User: What is the starting design, and how does it sit on its target?

Expert: It is a nanobody (VHH) modeled against MoaE, the large subunit of molybdopterin synthase, from Actinomycetota.

Target sequence: MVSHLPGIVDEPLDPRGCEGAVRTDADGAVVTFTGVVRDHHDGRSVTALRYDAHPRAAEFLAHVCAKYRTGDIRVAAQHRIGDLRIGDVAVVVAVATPHRAEAFTLCAKVIDEIKTQVPIWKFETYADGASDWQTGQC

Starting nanobody: QVQLQESGGGLVQPGGSLRLSCAASGSTSSIYAMGWYRQAPGKQRELVAAIGSSGTPNYADSVKGRFTISRDNAKNTVYLQMNSLKPEDTAVYYCTALTFGSREPYWGQGTQVTVSS

A model of the two together, with the target as the first chain:
């Protein structure tokens, strides 16, 4: 029941928000991707994670989504910023299309473009007290 | 392309201070975050501090309260003020930058910091 979703938010995400924003009676397929904070990165136990973003990150995210909104295709995405815990949802991408093959393909493209085009990064802290700055990881 | 040039490293006694600088040149309008990593001999490279265009700094626990990261956007330069230096801070310090459209950060050549009694 959400029609206007902010792209960058500092509150918990609900994947059903993005899904609801793209769905219509004309769609044959909706694909929703949920990116979740894991308890490990490269064999290290993650104890804290912070996402930060450029002040104009929402504009870049909107541009990525708009690139793929052609004809019958709808796209919505949200990325959370601030301090996250293990299991929190960091990013949601939803794509609605007439047919399922398009939905999977476009969802993957949108996810990749968010990682490369939207100026968001994460700062991870590990159990041993060390930290790392993660971009493009996965 | 972005090029990063560090300066300000050197030899200092425990308890002393150093200020590192990193100047960016090239396609600097694409930079949205800059930071510092360090690597001691035989150890893995570790993040020291980072700062984005929002101005919010992030620090590793081992340096919090002793190091301060700042930036001068007009000069495309990031600074690391290192106070209360300890022998365990001895490392090569590398400047890094994140840019739009790149999956990997840019890296400087590194500057040696040696803290020795």
């Amino acid at each position: 029941m959400v029609s206007h979703l902010p792209g960058i938010v500092d509150e918990p995400l609900d994947p059903r928000g993005c899904e609801g924003a793209v769905r219509t009676d004309a769609d044959g397929a909706v694909v929703t991707f949920t990116g979740v904070v894991r308890d490990h990165h490269d064999g290290r136990s993650v104890t804290a994670l912070r996402y930060d973003a450029h002040p104009r990150a929402a504009e870049f995210l909107a541009h990525v989504c708009a690139k793929y909104r052609t004809g019958d295709i709808r796209v919505a995405a949200q990325h959370r910023i601030g301090d996250l815990r293990i299991g929190d949802v960091a990013v949601v991408v939803a794509v609605a299309t007439p047919h399922r093959a398009e939905a999977f393909t476009l969802c993957a493209k949108v996810i990749d473009e968010i990682k490369t085009q939207v100026p968001i990064w994460k700062f991870e802290t590990y159990a041993d007290g060390a930290s790392d700055w993660q971009t493009g990881q996965c | 392309q972005v090029q990063l040039q560090e300066s300000g490293g050197g030899l200092v006694q425990p308890g002393g201070s150093l200020r590192l600088s990193c100047a960016a040149s090239g396609s600097t309008s694409s930079i949205y975050a800059m930071g510092w990593y360090r690597q001691a001999p035989g150890k893995q490279r570790e993040l020291v501090a980072a700062i984005g265009s929002s101005g919010t700094p992030n620090y590793a626990d081992s340096v919090k309260g002793r190091f301060t990261i700042s930036r001068d956007n007009a000069k495309n330069t990031v600074y690391l003020q290192m106070n209360s230096l300890k022998p365990e801070d001895t490392a090569v310090y590398y400047c890094t930058a994140l840019t739009f459209g790149s999956r990997e950060p840019y890296w400087g050549q590194g500057t040696q910091v040696t803290v020795s009694s």

All structures and binding effects here are computed estimates, untested by experiment. Numbering runs sequentially along each chain, not by an antibody scheme.

The nanobody covers strands bearing the target's W121, F123 and W133. Its A33 and L98 meet both tryptophans, Y32 lies against the target's P119 and W121, and A50 rests on W133. From the framework, L47 contacts F123 and S131 through W133, while Y37 touches W133 and hydrogen-bonds to D132. The nanobody's N58 also meets F123. In CDR3, F100 lies against the target's H54, F60 and P119, G101 forms a backbone-to-backbone hydrogen bond with T116, and R103 touches that same threonine.

User: Call the best design so far the parent. What does the substitution A33R do to it?

Expert: Predicted affinity is far lower, so the parent stays. This CDR1 alanine fits against the target's W121 and W133, whereas the arginine variant cannot be placed reliably. A long, charged side chain probably has no room where a methyl group meets those rings.

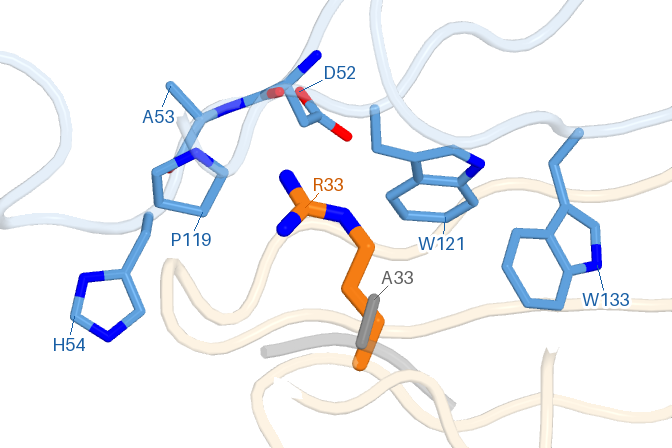
A33R near the target's W121 and W133, with the old side chain gray, the new one orange and target residues blue. Each close-up shows one of several predicted models, with close polar atoms joined by dashes; the text counts only contacts that most of the models share.

User: What about Y59M, in CDR2?

Expert: Predicted affinity is essentially unchanged, and the parent is retained. Tyrosine and methionine each only graze the target's F123, so the ring seems to contribute little. The nanobody's A50 gains contact with W121, without evident benefit.

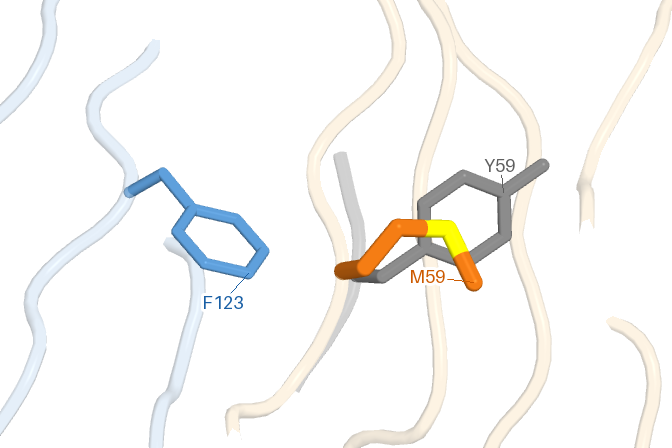
Y59M beside the target's F123.

User: And G52F together with S54N?

Expert: The pair is predicted to impair binding severely and is dropped. In the parent's CDR2, G52 brushes the target's W121, and S54 brushes D52, A53 and P55. The variant has no dependable pose. A phenyl ring replacing glycine could crowd W121, but this step cannot separate the two substitutions.

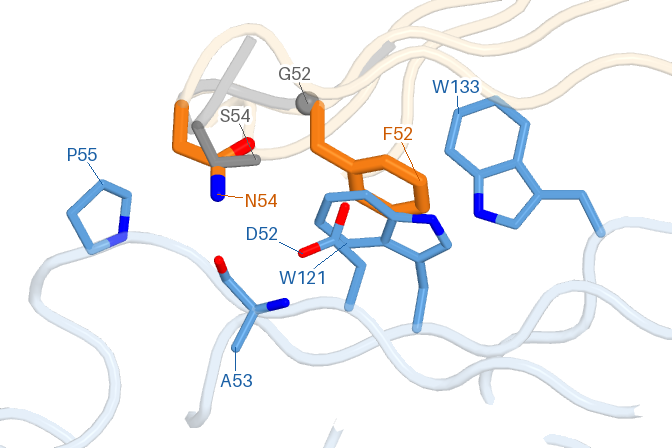
G52F and S54N, laid onto the parent's pose, near the target's D52, A53, P55 and W121.

User: How do S53V and F100I fare?

Expert: Predicted affinity is higher, and this variant becomes the parent. In CDR2, S53 only skims the target's H54 and P55, while valine sits against them, offering nonpolar surface to their rings. In CDR3, isoleucine keeps the phenylalanine's contacts with the target's F60 and P119, but trades H54 for Q117. The two branched side chains may share this patch more comfortably, though neither can be credited alone.

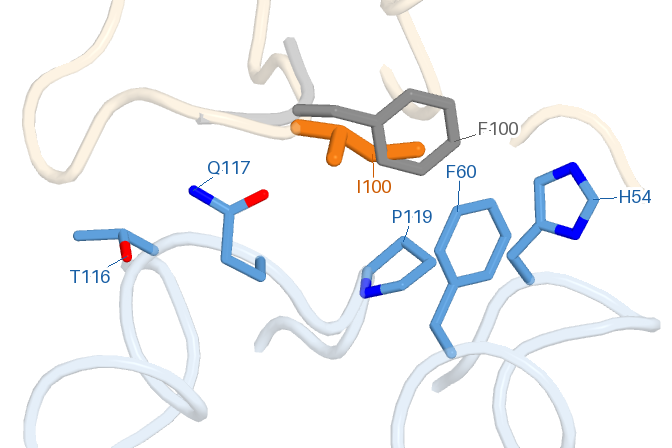
F100I among the target's H54, F60, Q117 and P119.

User: What happens with Y59K?

Expert: It makes no appreciable difference to predicted affinity and is not kept. Lysine, like tyrosine, is only marginally in touch with the target's F123. With aromatic, nonpolar and charged residues all faring alike, this position appears to lie outside the working interface.

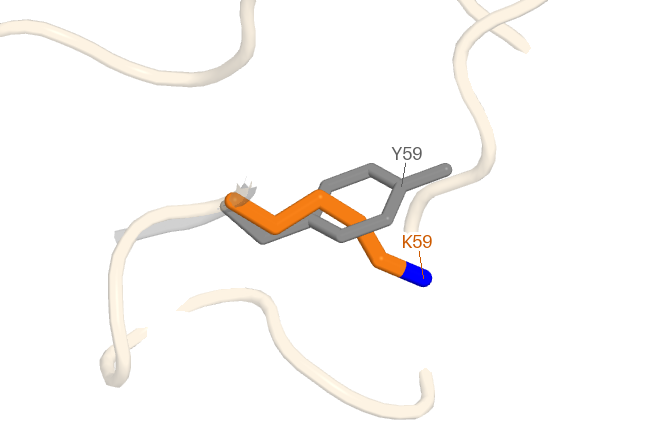
Y59K, with no target residue close enough to be drawn.

User: And its neighbor, with N58R?

Expert: N58R is predicted to improve binding, and it joins the parent. Asparagine at this CDR2 position meets the target's F123. Arginine preserves that contact, lies along the target's R50 and forms a salt bridge with D52. It does bring a positive charge near R50, but the salt bridge and added contact apparently outweigh any repulsion.

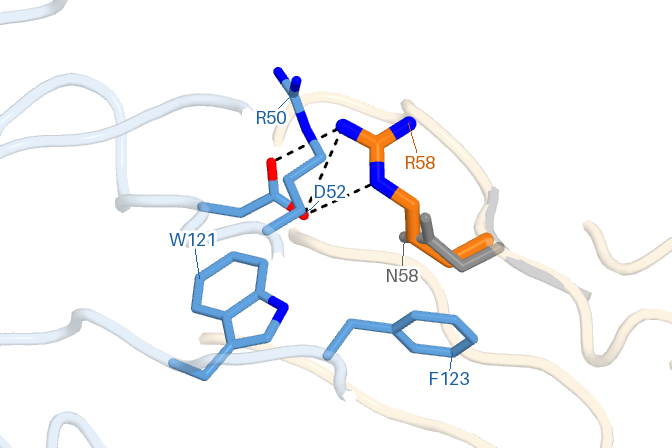
N58R near the target's R50, D52 and F123.

User: What if R58N is combined with R103P?

Expert: Predicted affinity is lower, so both arginines stay. The restored asparagine touches the target's F123 and hydrogen-bonds to R50, but the salt bridge to D52 is gone. In this parent, CDR3's R103 pairs with the target's D112, near the like-charged K115. Proline keeps only the T116 contact, while the nanobody's L98 picks up T135. The previous step suggests that reverting position 58 explains at least part of the loss, leaving proline's own effect uncertain.

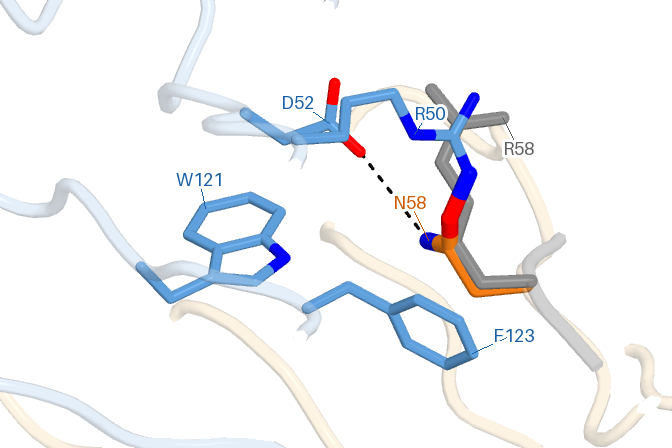
R58N near the target's R50, D52 and F123.

User: What do L98T and S102T do in CDR3?

Expert: Together they are predicted to impair binding greatly, and the parent stands. L98 lies against the target's W121 and W133, but the shorter, more polar threonine meets T135 instead. The nanobody's A33 also loses W121, while Y32 gains T135. Position 102 remains peripheral, going from grazing the target's T116 and T135 to grazing T116 alone. Lost nonpolar cover on the tryptophans is the likelier cause, although L98T is not isolated.

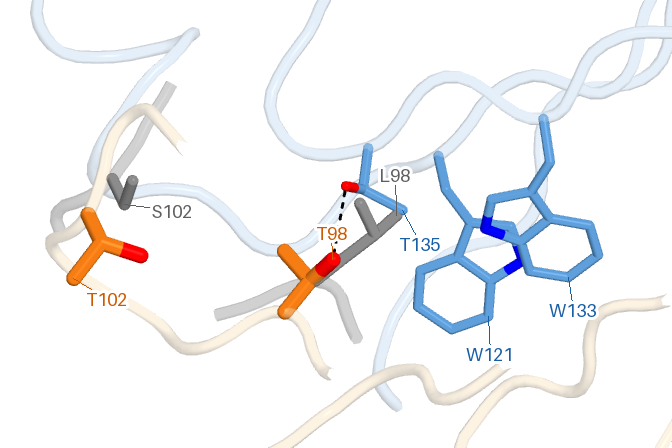
L98T and S102T, with the target's W121, W133 and T135.

User: How about Y32R with S102Y?

Expert: Predicted affinity is much lower, and neither is adopted. In the parent, CDR1's Y32 rests against the target's P119 and W121, and S102 lightly touches T116 and T135. No trustworthy pose emerges for the variant. Trading an aromatic ring for a charge could spoil the first site, and added bulk could disturb the second.

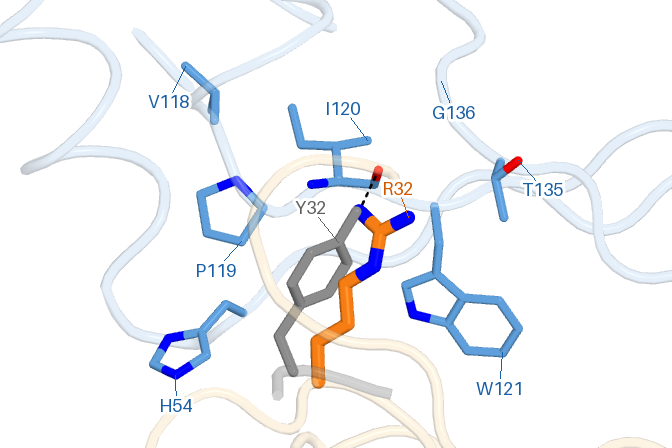
Y32R near the target's P119, W121 and T135.

User: And S54G with T99A?

Expert: This pair is predicted to improve binding and is carried forward. In CDR2, S54 brushes the target's P55, while glycine makes no consistent contact. In CDR3, T99 has no consistent contact, while alanine just reaches the target's T116. These small shifts do not explain the gain. Smaller residues might let the loops settle more easily, but that is conjecture, and either substitution could be responsible.

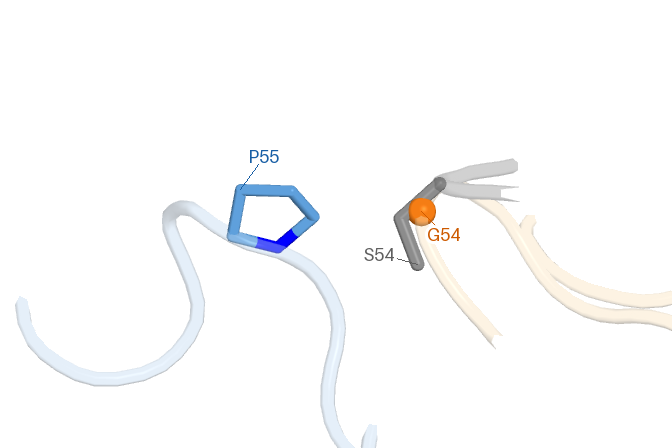
S54G beside the target's P55.

User: What comes of Y32N and V53L?

Expert: They leave predicted affinity far lower and are discarded. Asparagine at 32 retains the target's P119 but loses W121, and the nanobody's L98 loses W121 too. Leucine at 53 keeps the target's H54 but gives up P55, despite being larger than valine. Both patches are less well covered, so both substitutions may contribute.

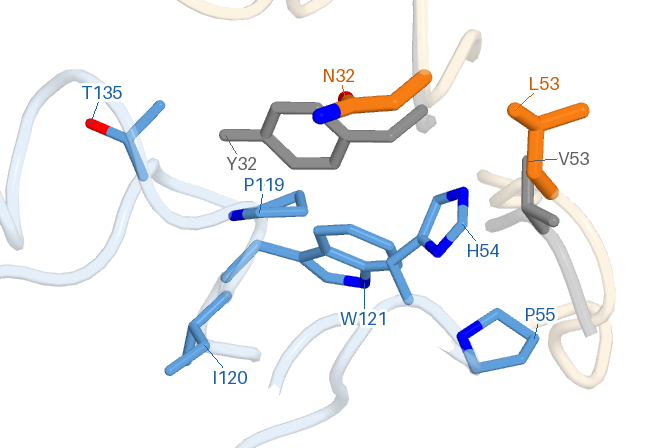
Y32N and V53L, with the target's H54, P55, P119 and W121.

User: What does G35Y do?

Expert: It is predicted to impair binding, so glycine remains. This CDR1 position lightly touches the target's W133. Tyrosine finds no stable contact of its own, and the nanobody's T96 and L98 both lose W133. The added ring probably disrupts the way its neighbors fit around that tryptophan.

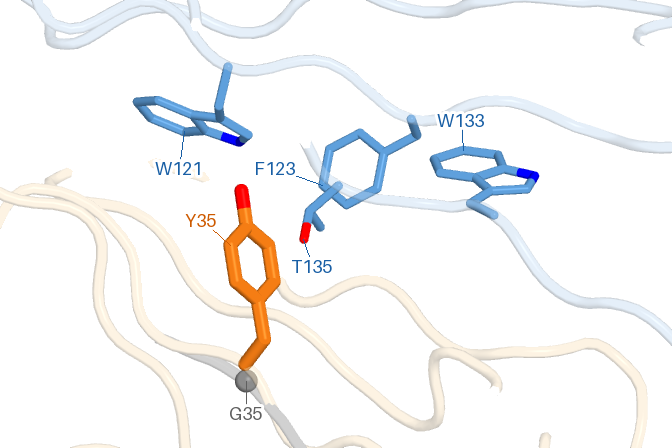
G35Y near the target's W121, F123 and W133.

User: Suppose Y32N is paired with S102T?

Expert: Predicted affinity is lower, and the parent is unchanged. Asparagine again holds the target's P119 without W121, while position 102 grazes T116 as either serine or threonine. The nanobody's Y37 gains contact with W133, which evidently does not compensate. Losing the tyrosine ring is the plausible cause. The drop is milder than with Y32N and V53L, hinting that leucine at 53 carries its own cost.

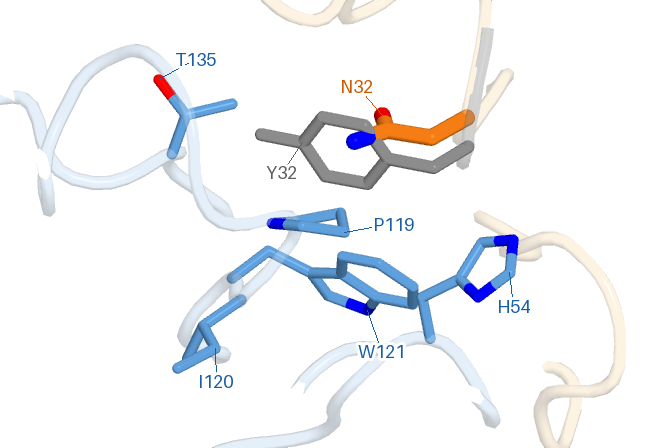
Y32N near the target's P119 and W121.

User: And R103L by itself?

Expert: Predicted affinity is about level, and the substitution is not kept. In the current parent, R103 touches the target's T116 and sits near the positive K115, without the earlier salt bridge to D112. Leucine removes the like-charge pairing, contacts K115 and T116, and has a backbone hydrogen bond with T135. These seemingly favorable changes bring no net gain, which the contacts leave unexplained.

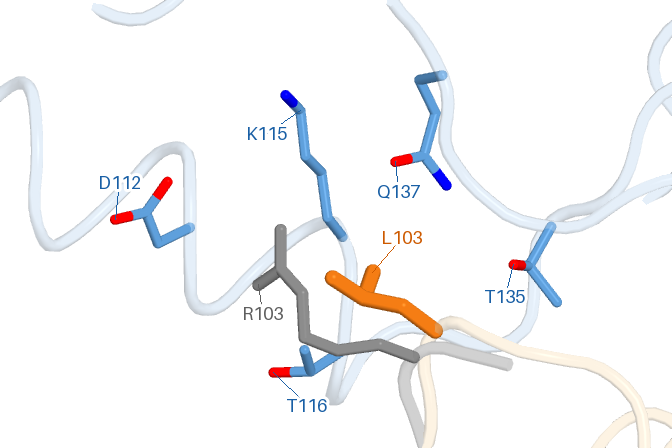
R103L near the target's K115, T116 and T135.

User: What about Y32D with R58Q?

Expert: That combination is predicted to impair binding heavily and is set aside. The variant cannot be positioned with confidence, so its contacts are unknown. It removes the tyrosine that meets the target's P119 and W121, along with the arginine that contacts R50 and F123 and pairs with D52. Neutral glutamine cannot form that salt bridge, and aspartate is probably a poor partner for nonpolar rings.

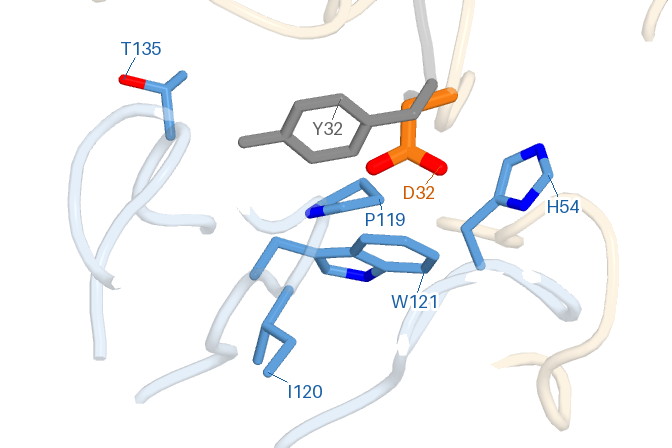
Y32D near the target's P119 and W121.

User: And Y32D with L98K?

Expert: Predicted affinity is lower, so the parent holds. Aspartate still touches the target's P119 and W121, though touching need not mean a favorable interaction. Lysine abandons the leucine's contacts with W121 and W133, staying against T135 and hydrogen-bonding to it. The nanobody's T96 also loses W133. Placing charges at this largely nonpolar patch likely costs more than the hydrogen bond returns, but the loss cannot be divided between them.

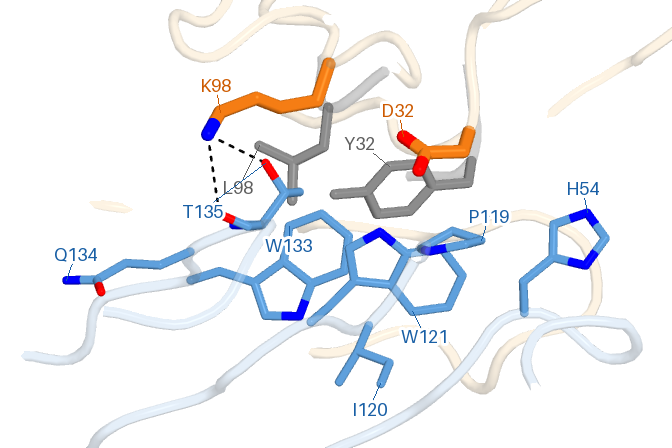
Y32D and L98K, with the target's P119, W121, W133 and T135.

User: How does R103K compare?

Expert: Predicted affinity hardly moves, and arginine stays. Lysine keeps the contact with the target's T116 and no longer sits close to K115. Since leucine fares similarly, neither the charge at 103 nor its proximity to K115 seems to matter much in this parent.

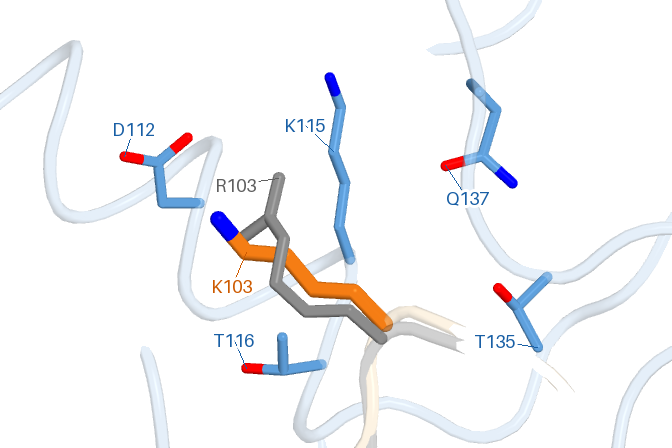
R103K near the target's K115 and T116.

User: Which design is best overall?

Expert: The one carrying S53V, S54G, N58R, T99A and F100I. Its predicted affinity is far higher than the starting design's, and confidence in its modeled interface is moderate.

Final nanobody: QVQLQESGGGLVQPGGSLRLSCAASGSTSSIYAMGWYRQAPGKQRELVAAIGVGGTPRYADSVKGRFTISRDNAKNTVYLQMNSLKPEDTAVYYCTALAIGSREPYWGQGTQVTVSS

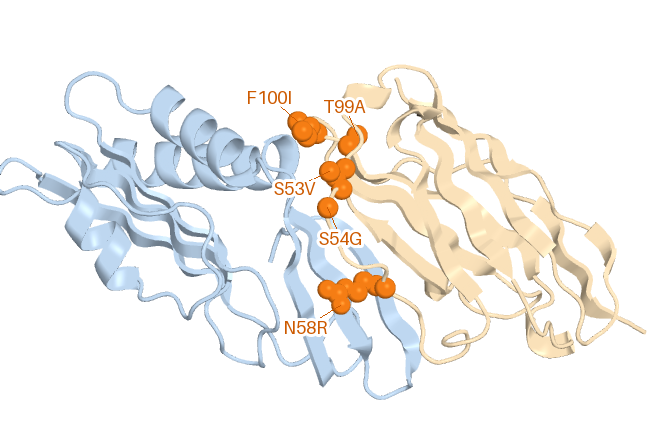
The final complex, with the target pale blue, the nanobody pale orange and side chains that differ from the start as orange spheres.

User: So what does this target want from a binder?

Expert: The predictions favor close, largely nonpolar cover for the target's P119, W121 and W133. That means an aromatic residue at nanobody position 32, leucine at 98, and small residues at 33 and 35. The evidence for 32 and 98 comes from paired substitutions, but every variant replacing either has lower predicted affinity. The nanobody's Y37, L47, A50 and T96 also meet W133, and G101 keeps its backbone hydrogen bond to T116, though none of these is varied.

Around that core, the predictions favor arginine at 58, reaching the target's D52, which is the only gain traced to a single substitution. Valine at 53, against the target's H54 and P55, and isoleucine at 100, against F60, Q117 and P119, are favored as a pair. So are glycine at 54 and alanine at 99, for less clear reasons. Position 59 tolerates methionine or lysine, and 103 leucine or lysine, without predicted benefit.

The changes to avoid are bulk at 33 or 35, probably bulk at 52, and charged or small polar replacements at 32 and 98, where the nanobody meets the target's tryptophans.